# A nanobody against the SUF system Fe-S cluster assembly protein

The target was the bacterial SUF system Fe-S cluster assembly protein.

Target sequence: MTDSPEPLEGAPLIAPSTTDHPLYDKVTEACRTVYDPEIPVNIYDLGLIYTVDISEENDVKIMMTLTAPGCPVAGDMPGWVAEAVEPLDGVKTVDVQLTWEPPWGMDMMSDEARLELGFM

Starting nanobody, numbered sequentially along the chain: QVQLQESGGGLVQAGGSLRLSCAASGSISRRYIMTWYRQAPGKQREWVATMLTPSLLFYASSVEGRFTLSRDNAKNTVYLQMNSLKPEDTAVYYCNLYQRSEHYWGQGTQVTVSS

Co-folded model of the target and the binder:
């Protein structure tokens, strides 16, 4: 279908998000710039972003997970996500929280990421 | 430039074991994924197992419980321990390394399981 190197498409996997908010696409694109230190797939396409909630006042709340609870960089990654989202024009506040439920699994990767990696 | 070398294939009786190795050399990123595939004559290449990280290992249902991935960090080498081998496991096994949006392939190693 697509022949060019484009960002892989994906959406938060486990709960409704504010997908009709004008900032939604910019916020998810910013998440696509963030990587796990060991994995060559951005965290959005990896399925680590569970919800993106954006209020009418442009306050952004993100629930995310990590690939394993014992990840050495567990404390750093929410900060990296916040740093990617905070400078976006129109964003007022950013709150990024970790959750461990549900535990992450490979089936949470976007279809495009699974295809790129050759799992299909 | 990355080069992969598979080894450890051979002829084994059903129920036996083999350990395959995939040694990576060259410019290896700190972020990479190692995957084993296999291809029997006249069939499409089949995904076997993926090491997403040393602690995140995934297996095809046909091999789960029989095959085990591991890594020797000092040698940039990933292993596939294959136990309880069956004739349907007969194939050329290939390792693949994915880094920096590119896939690198080894030449493959033949595994033949006789009854």
């Amino acid at each position: 279908m697509t022949d060019s190197p484009e960002p892989l498409e994906g959406a938060p996997l486990i709960a409704p998000s504010t997908t009709d908010h004008p900032l939604y696409d910019k916020v998810t694109e910013a998440c696509r710039t963030v990587y796990d230190p060991e994995i060559p797939v951005n965290i959005y396409d990896l399925g680590l972003i569970y919800t993106v909630d954006i209020s009418e006042e442009n306050d952004v709340k993100i629930m995310m997970t990590l690939t394993a609870p014992g990840c050495p960089v567990a404390g750093d990654m929410p900060g990296w996500v916040a740093e990617a989202v905070e400078p976006l024009d129109g964003v007022k506040t950013v709150d990024v929280q970790l959750t461990w439920e549900p535990p992450w699994g490979m089936d949470m990767m976007s279809d495009e990421a699974r295809l790129e990696l050759g799992f299909m | 430039q990355v080069q992969l070398q598979e080894s450890g294939g051979g002829l084994v009786q059903a129920g036996g074991s083999l350990r395959l190795s995939c040694a990576a050399s060259g410019s290896i990123s700190r972020r990479y994924i190692m995957t084993w595939y296999r291809q029997a004559p006249g069939k499409q290449r089949e995904w076997v197992a993926t090491m997403l990280t040393p602690s995140l290992l995934f297996y095809a249902s046909s091999v789960e419980g029989r095959f085990t991935l591991s890594r020797d960090n000092a040698k940039n080498t990933v292993y596939l321990q294959m136990n309880s081998l069956k004739p349907e496991d007969t194939a050329v096994y290939y390792c693949n390394l994915y880094q920096r949006s590119e896939h690198y392939w080894g030449q493959g190693t033949q595994v033949t399981v006789s009854s």

Every structure and every effect on binding described here came from computational prediction, with nothing measured at the bench.

## CDR1 and the target's D36–P40 loop

The first mutant carried R31S and I33V in the binder's CDR1, and it ranked far worse than the starting design. R31 had hydrogen-bonded to the backbone of target D36 and lain along P37, E38, I39 and P40, while binder I33 had rested against target P40 and L117. With both side chains shortened, the nanobody could not be placed reliably, so there were no new contacts to read. The starting design remained the current lead.

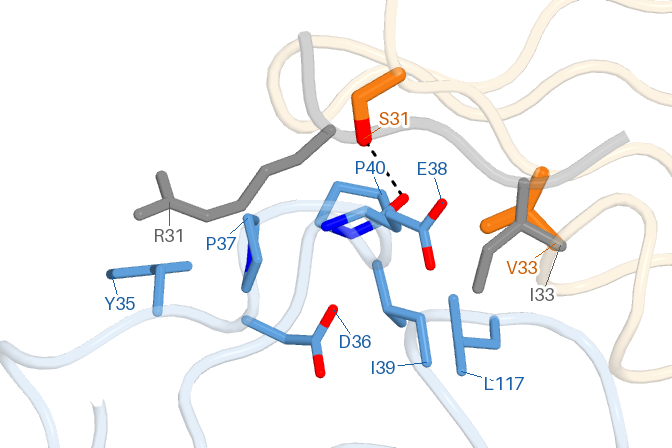
R31S and I33V beside target Y35 to P40 and L117, with old side chains in gray, new ones in orange and target residues in blue. Here and below, any dashes link polar atoms that lie close in one sampled model; the discussion ignores those that don't recur across predictions.

Next came R31K with L56F in CDR2, a pair predicted to be strongly deleterious. Lysine kept the positive charge but lacked arginine's flat guanidinium group, and phenylalanine added bulk where L56 had met target T67. No dependable binding arrangement emerged. Perhaps charge alone was insufficient at position 31, although the new ring could also have been responsible.

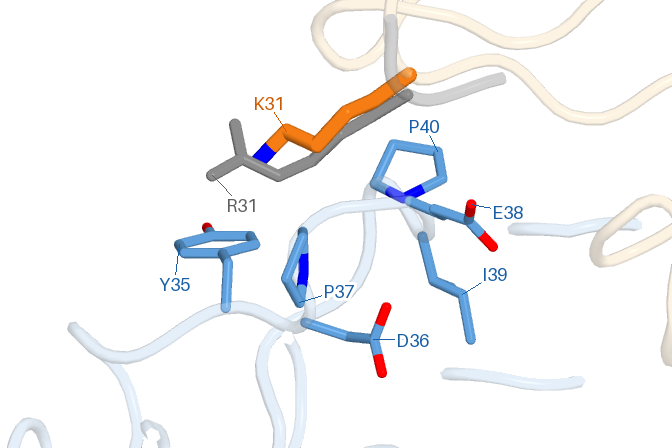
R31K against the target loop from Y35 to P40.

Combining R31T with L56I gave a much poorer predicted binder than the current lead. Threonine has little of the reach that let arginine follow the target loop, and isoleucine moved the branch point of the side chain that had faced target T67. The complex was too uncertain to show which mattered.

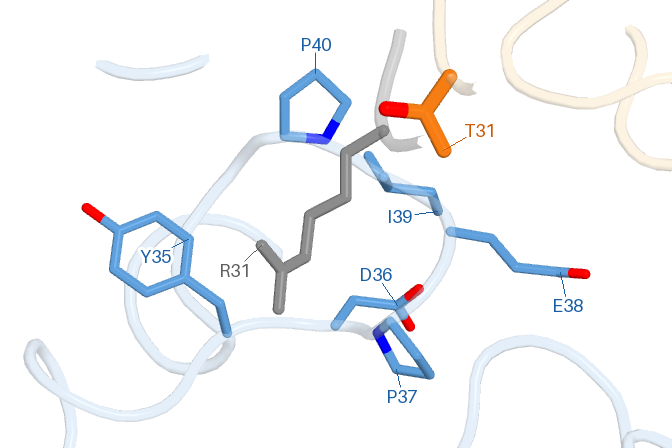
R31T with target Y35 through P40.

The mutant with R31A and H103R also ranked far worse. In CDR3, H103 had hydrogen-bonded to the backbone of target E116 and leaned on L117. Both changes therefore replaced residues that held the target's backbone, on separate parts of the site, and the prediction no longer settled on a position for the nanobody.

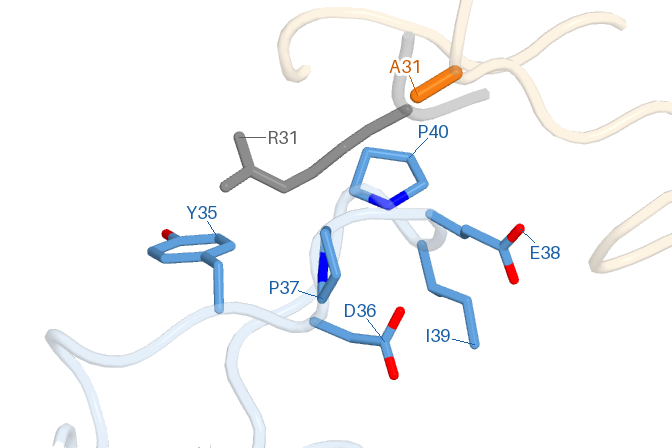
R31A near target Y35 to P40.

R31N together with I33M was predicted to be highly deleterious. Asparagine can donate hydrogen bonds, but from a much shorter arm than arginine. Methionine put a flexible chain where branched isoleucine had met target P40 and L117. Without a trustworthy structure, neither effect could be checked.

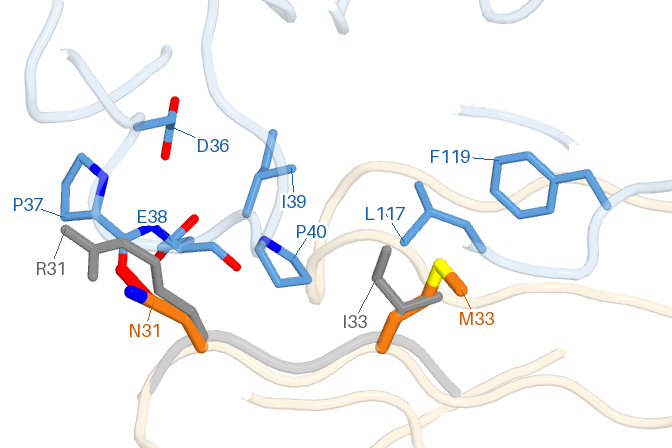
R31N and I33M among target D36 to P40, L117 and F119.

When R31N was paired with Y32D, the mutant again ranked far worse and had no clear placement. Binder Y32 had only grazed target E38 and P40, but aspartate there brought a negative charge toward an acidic loop. Every mutant so far had lost R31, which made that loss the common suspect, though none had tested it alone.

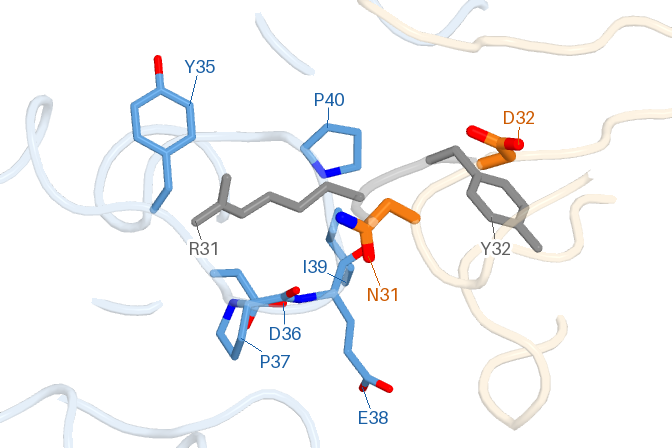
R31N and Y32D alongside target Y35 to P40.

## CDR2 beside target T67

The single change L56A was predicted to be strongly beneficial. Leucine had pressed against target T67, whereas alanine only brushed T67 and A68. Elsewhere, binder Y32 gained a backbone-to-backbone hydrogen bond with target E38, and binder R71 formed a salt bridge to the same glutamate. Binder Y37 lost its hydrogen bond to the backbone of target L117.

Why would less side chain help? One reading is that leucine had propped the nanobody in a less favorable position, and trimming it allowed a better fit around target E38. This mutant became the current lead, and L56A was carried forward.

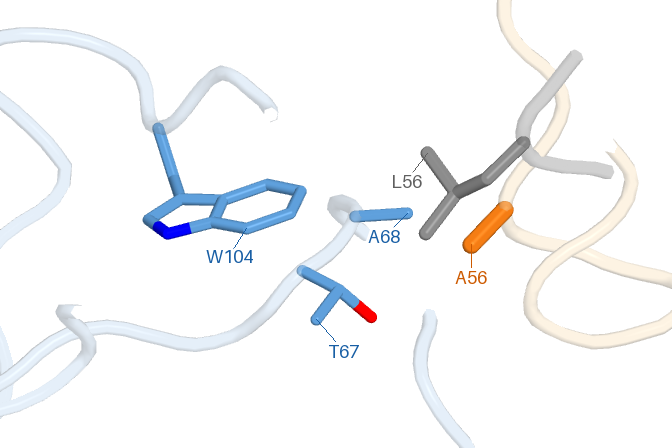
L56A next to target T67, A68 and W104.

A mutant combining I33V with the reversal A56L ranked worse than the current lead. Valine still reached target P40 and L117, and the restored leucine met target T67 and W104. Binder Y37 and L52 picked up packing against target G118 and I39, respectively. However, the backbone bond from binder Y32 to target E38 disappeared, and binder W47 and T50 came away from target M106. That fitted the idea that leucine at position 56 altered the seating, although I33V may have contributed.

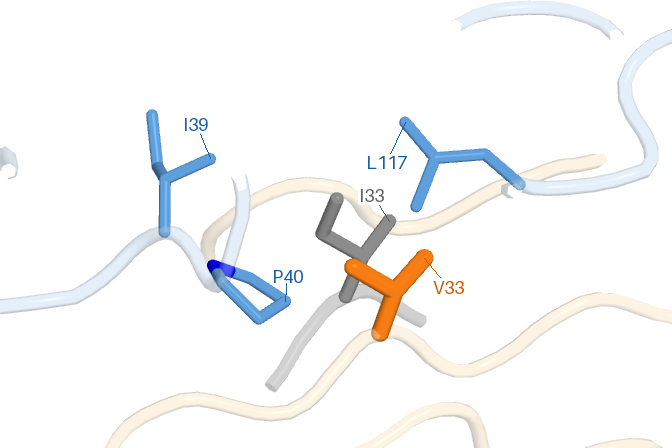
I33V beside target I39, P40 and L117.

## The three CDRs around target I39, P40 and E116

Changing T53A and Y98H together made a much poorer predicted binder. T53 had sat against target E38 and I39. Y98 had spanned two parts of the target, touching P40 in the loop and E116 and L117 in a helix, with a hydrogen bond to E116. The smaller histidine may have failed to bridge them, but the mutant gave no reliable complex, and T53A could have shared the blame.

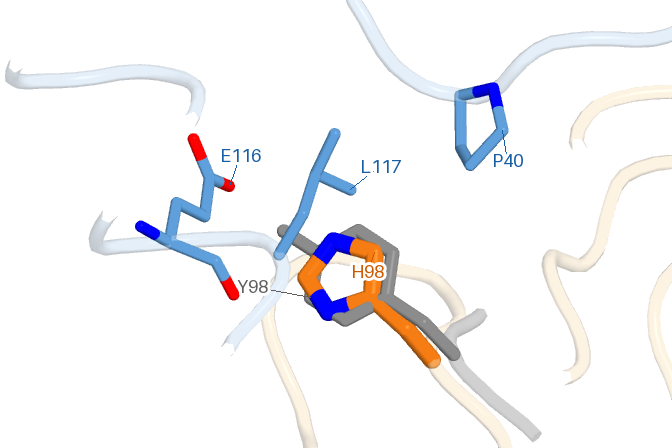
Y98H with target P40, E116 and L117.

Y32F with T53H was predicted to be deleterious. Histidine kept the contact with target I39 and added a hydrogen bond to T67, but gave up threonine's packing against E38. Binder F32 merely skimmed target E38 and P40, and the backbone bond to E38 was gone. Since that bond did not use tyrosine's hydroxyl, its loss suggested a shift in how the loop sat, which either change might have caused.

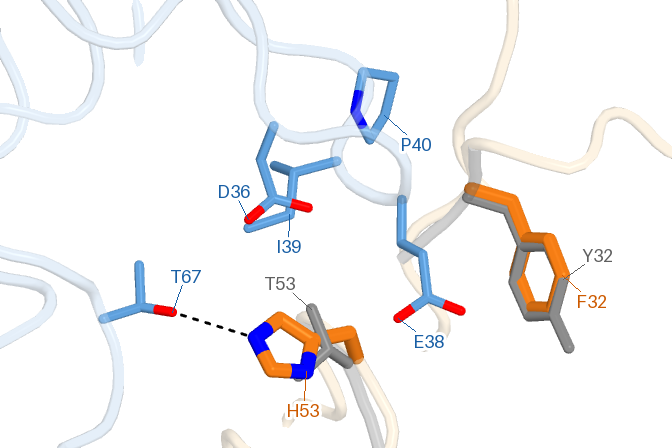
T53H and Y32F near target E38, I39, P40 and T67.

R31L, on its own, ranked far worse than the current lead. Leucine offered a hydrophobic surface for target P37 to P40, but its side chain could not replace the hydrogen bond to the D36 backbone. Here, replacing the arginine was enough by itself to leave the nanobody without a credible placement.

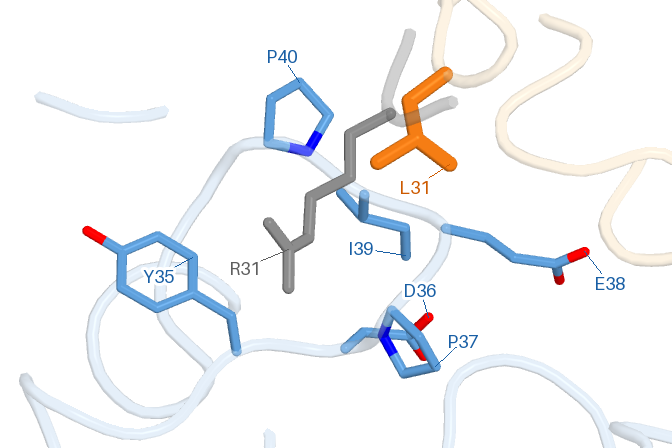
R31L facing target Y35 to P40.

R31N alone was likewise a much poorer predicted binder, with an unresolved binding mode. So neither a hydrophobic side chain nor a short polar one had stood in for R31. The likely explanation was that arginine supplied several things at once: length to lie along the target loop, a donor for the D36 backbone, and positive charge near acidic D36 and E38.

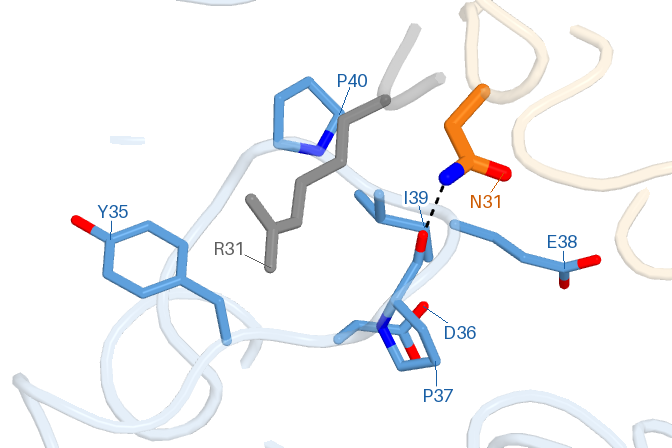
R31N beside the target's Y35–P40 stretch.

In CDR3, Y98N plus H103K was predicted to be severely deleterious. Both original rings had packed against target L117 and hydrogen-bonded to E116. Asparagine and lysine can form hydrogen bonds too, but lack those broad, rigid surfaces. Lost packing was a plausible cause, though the structure was too uncertain to confirm it or to separate the changes.

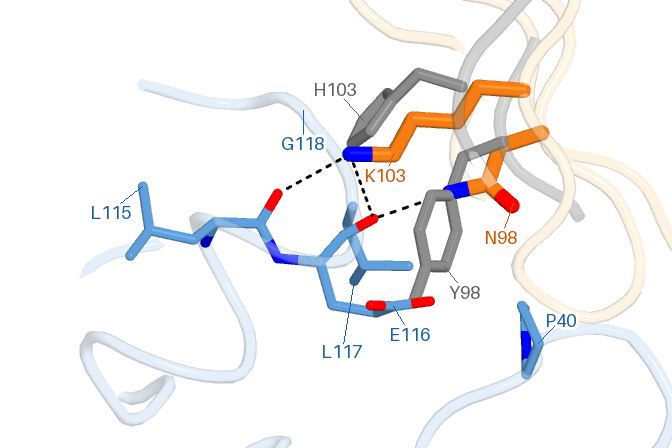
Y98N and H103K by target P40 and L115 to G118.

## Target W104, M106, F119 and the interface rim

The mutant carrying L52D and S101E ranked far worse. In the current lead, L52 lay against target W104 and M109, while S101 made only glancing contact with target E116. Aspartate would have put a charge on a hydrophobic surface, and glutamate would have approached another acid. Either could explain why no convincing complex was predicted.

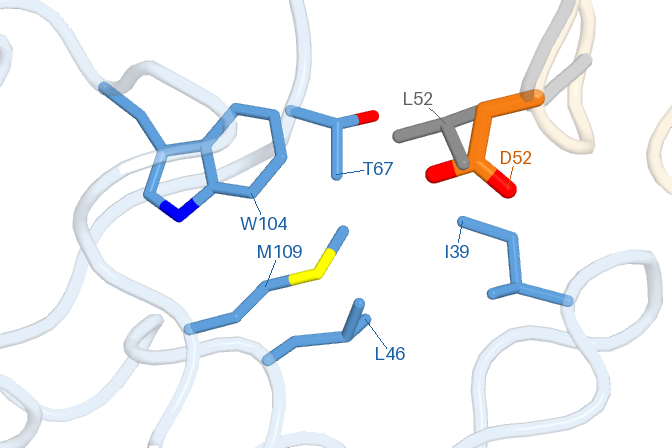
L52D laid onto the earlier design's pose, among target I39, L46, T67, W104 and M109.

R30K with S101V yielded a poorer predicted binder. Before and after, binder position 30 lightly touched target P37 and E38, and position 101 lightly touched target E116. The contacts did not explain the decline.

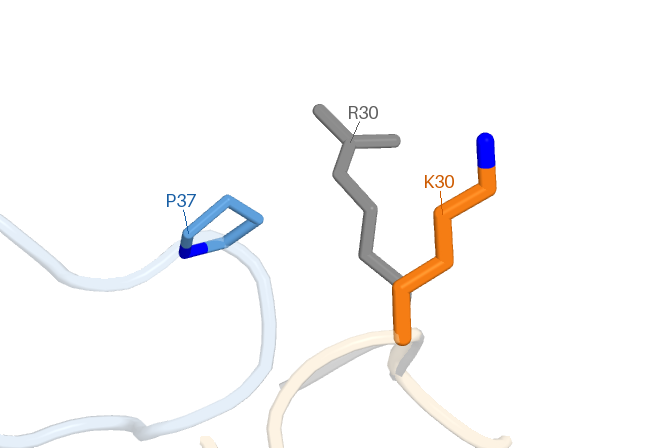
R30K next to target P37.

The lone change F58I was predicted to be strongly deleterious. Phenylalanine had nestled against target W104 and M106, and with isoleucine the nanobody's position became uncertain. Hydrophobicity alone was apparently insufficient. Tryptophan and methionine both pair well with aromatic rings, so the ring's shape and reach probably mattered.

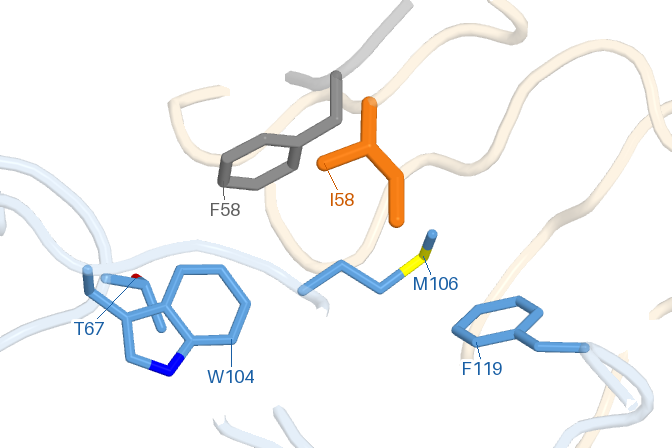
F58I among target T67, W104, M106 and F119.

With the binder changes T35S and S55T, the design ranked worse than the current lead. Position 35 stayed in faint contact with target F119. Position 55 still grazed target A68 and C71 but no longer P72. Such small differences offered no clear explanation.

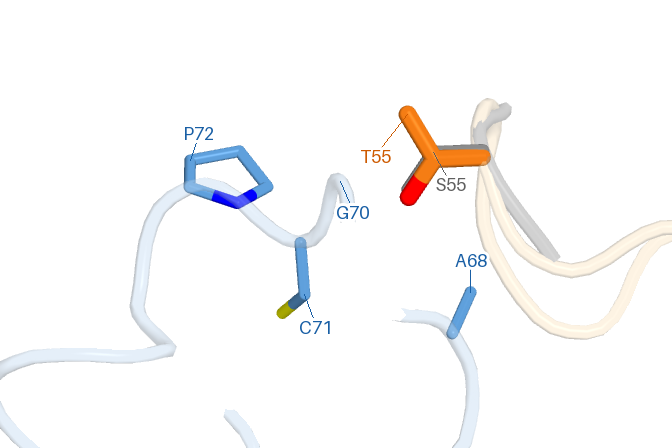
S55T near target A68, G70, C71 and P72.

Y32R combined with T50V was a much better predicted binder. R32 kept the backbone bond to target E38, and V50 added target F119 to the M106 contact that threonine had made. Binder T35 now packed against F119 too, and binder Y37 regained its hydrogen bond to the backbone of target L117, while the salt bridge from binder R71 to target E38 was lost.

Valine has a methyl in place of threonine's hydroxyl, which may have suited this hydrophobic patch, and arginine may have complemented the acidic loop. Neither was tested alone, so the credit belonged to the pair, and both were carried forward.

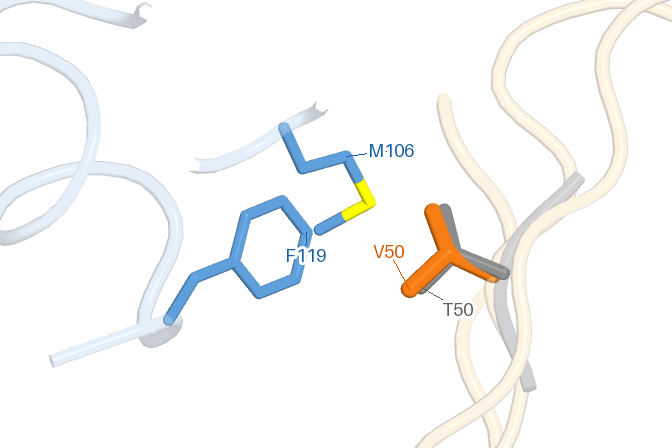
T50V against target M106 and F119.

## The interface as a whole

The best design carried Y32R, T50V and L56A. It ranked far better than the starting nanobody, and its interface was predicted with confidence.

Final sequence: QVQLQESGGGLVQAGGSLRLSCAASGSISRRRIMTWYRQAPGKQREWVAVMLTPSALFYASSVEGRFTLSRDNAKNTVYLQMNSLKPEDTAVYYCNLYQRSEHYWGQGTQVTVSS

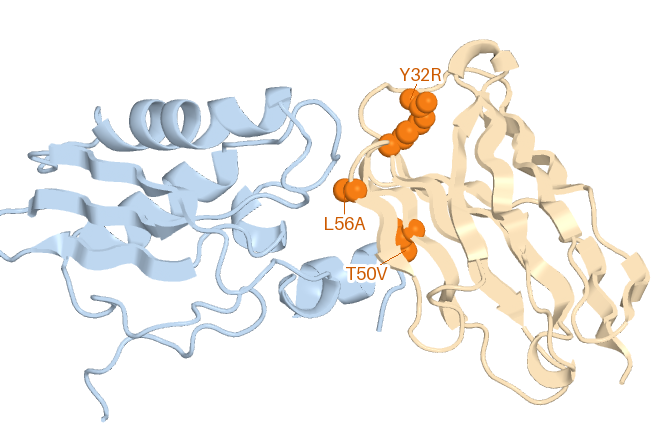
The whole final complex, with the target in pale blue, the binder in pale orange and side chains that differ from the start as orange spheres.

So what did this target want from a binder? Along its acidic D36–P40 loop, the predictions favored arginine at binder position 31, where every mutant with a replacement ranked far worse. Binder I33 and T53 packed alongside it, and the backbone at position 32 bonded to target E38, which was possible with either tyrosine or arginine.

Against target W104, M106, M109 and F119, the predictions favored a hydrophobic binder face made of W47, V50, L52 and F58, with the clearest evidence for the aromatic ring at 58. At target E116 to G118, the best design kept rings able to form hydrogen bonds, namely binder Y37, Y98 and H103, although Y37 was never varied and the others changed only in double mutants.

Beside target T67, the predictions favored a small alanine over leucine at binder position 56, even though it made less contact. They argued against replacing R31 or removing the ring of F58 and, more tentatively, against shrinking Y98 or placing acidic side chains near the target's acidic residues or on its hydrophobic patch.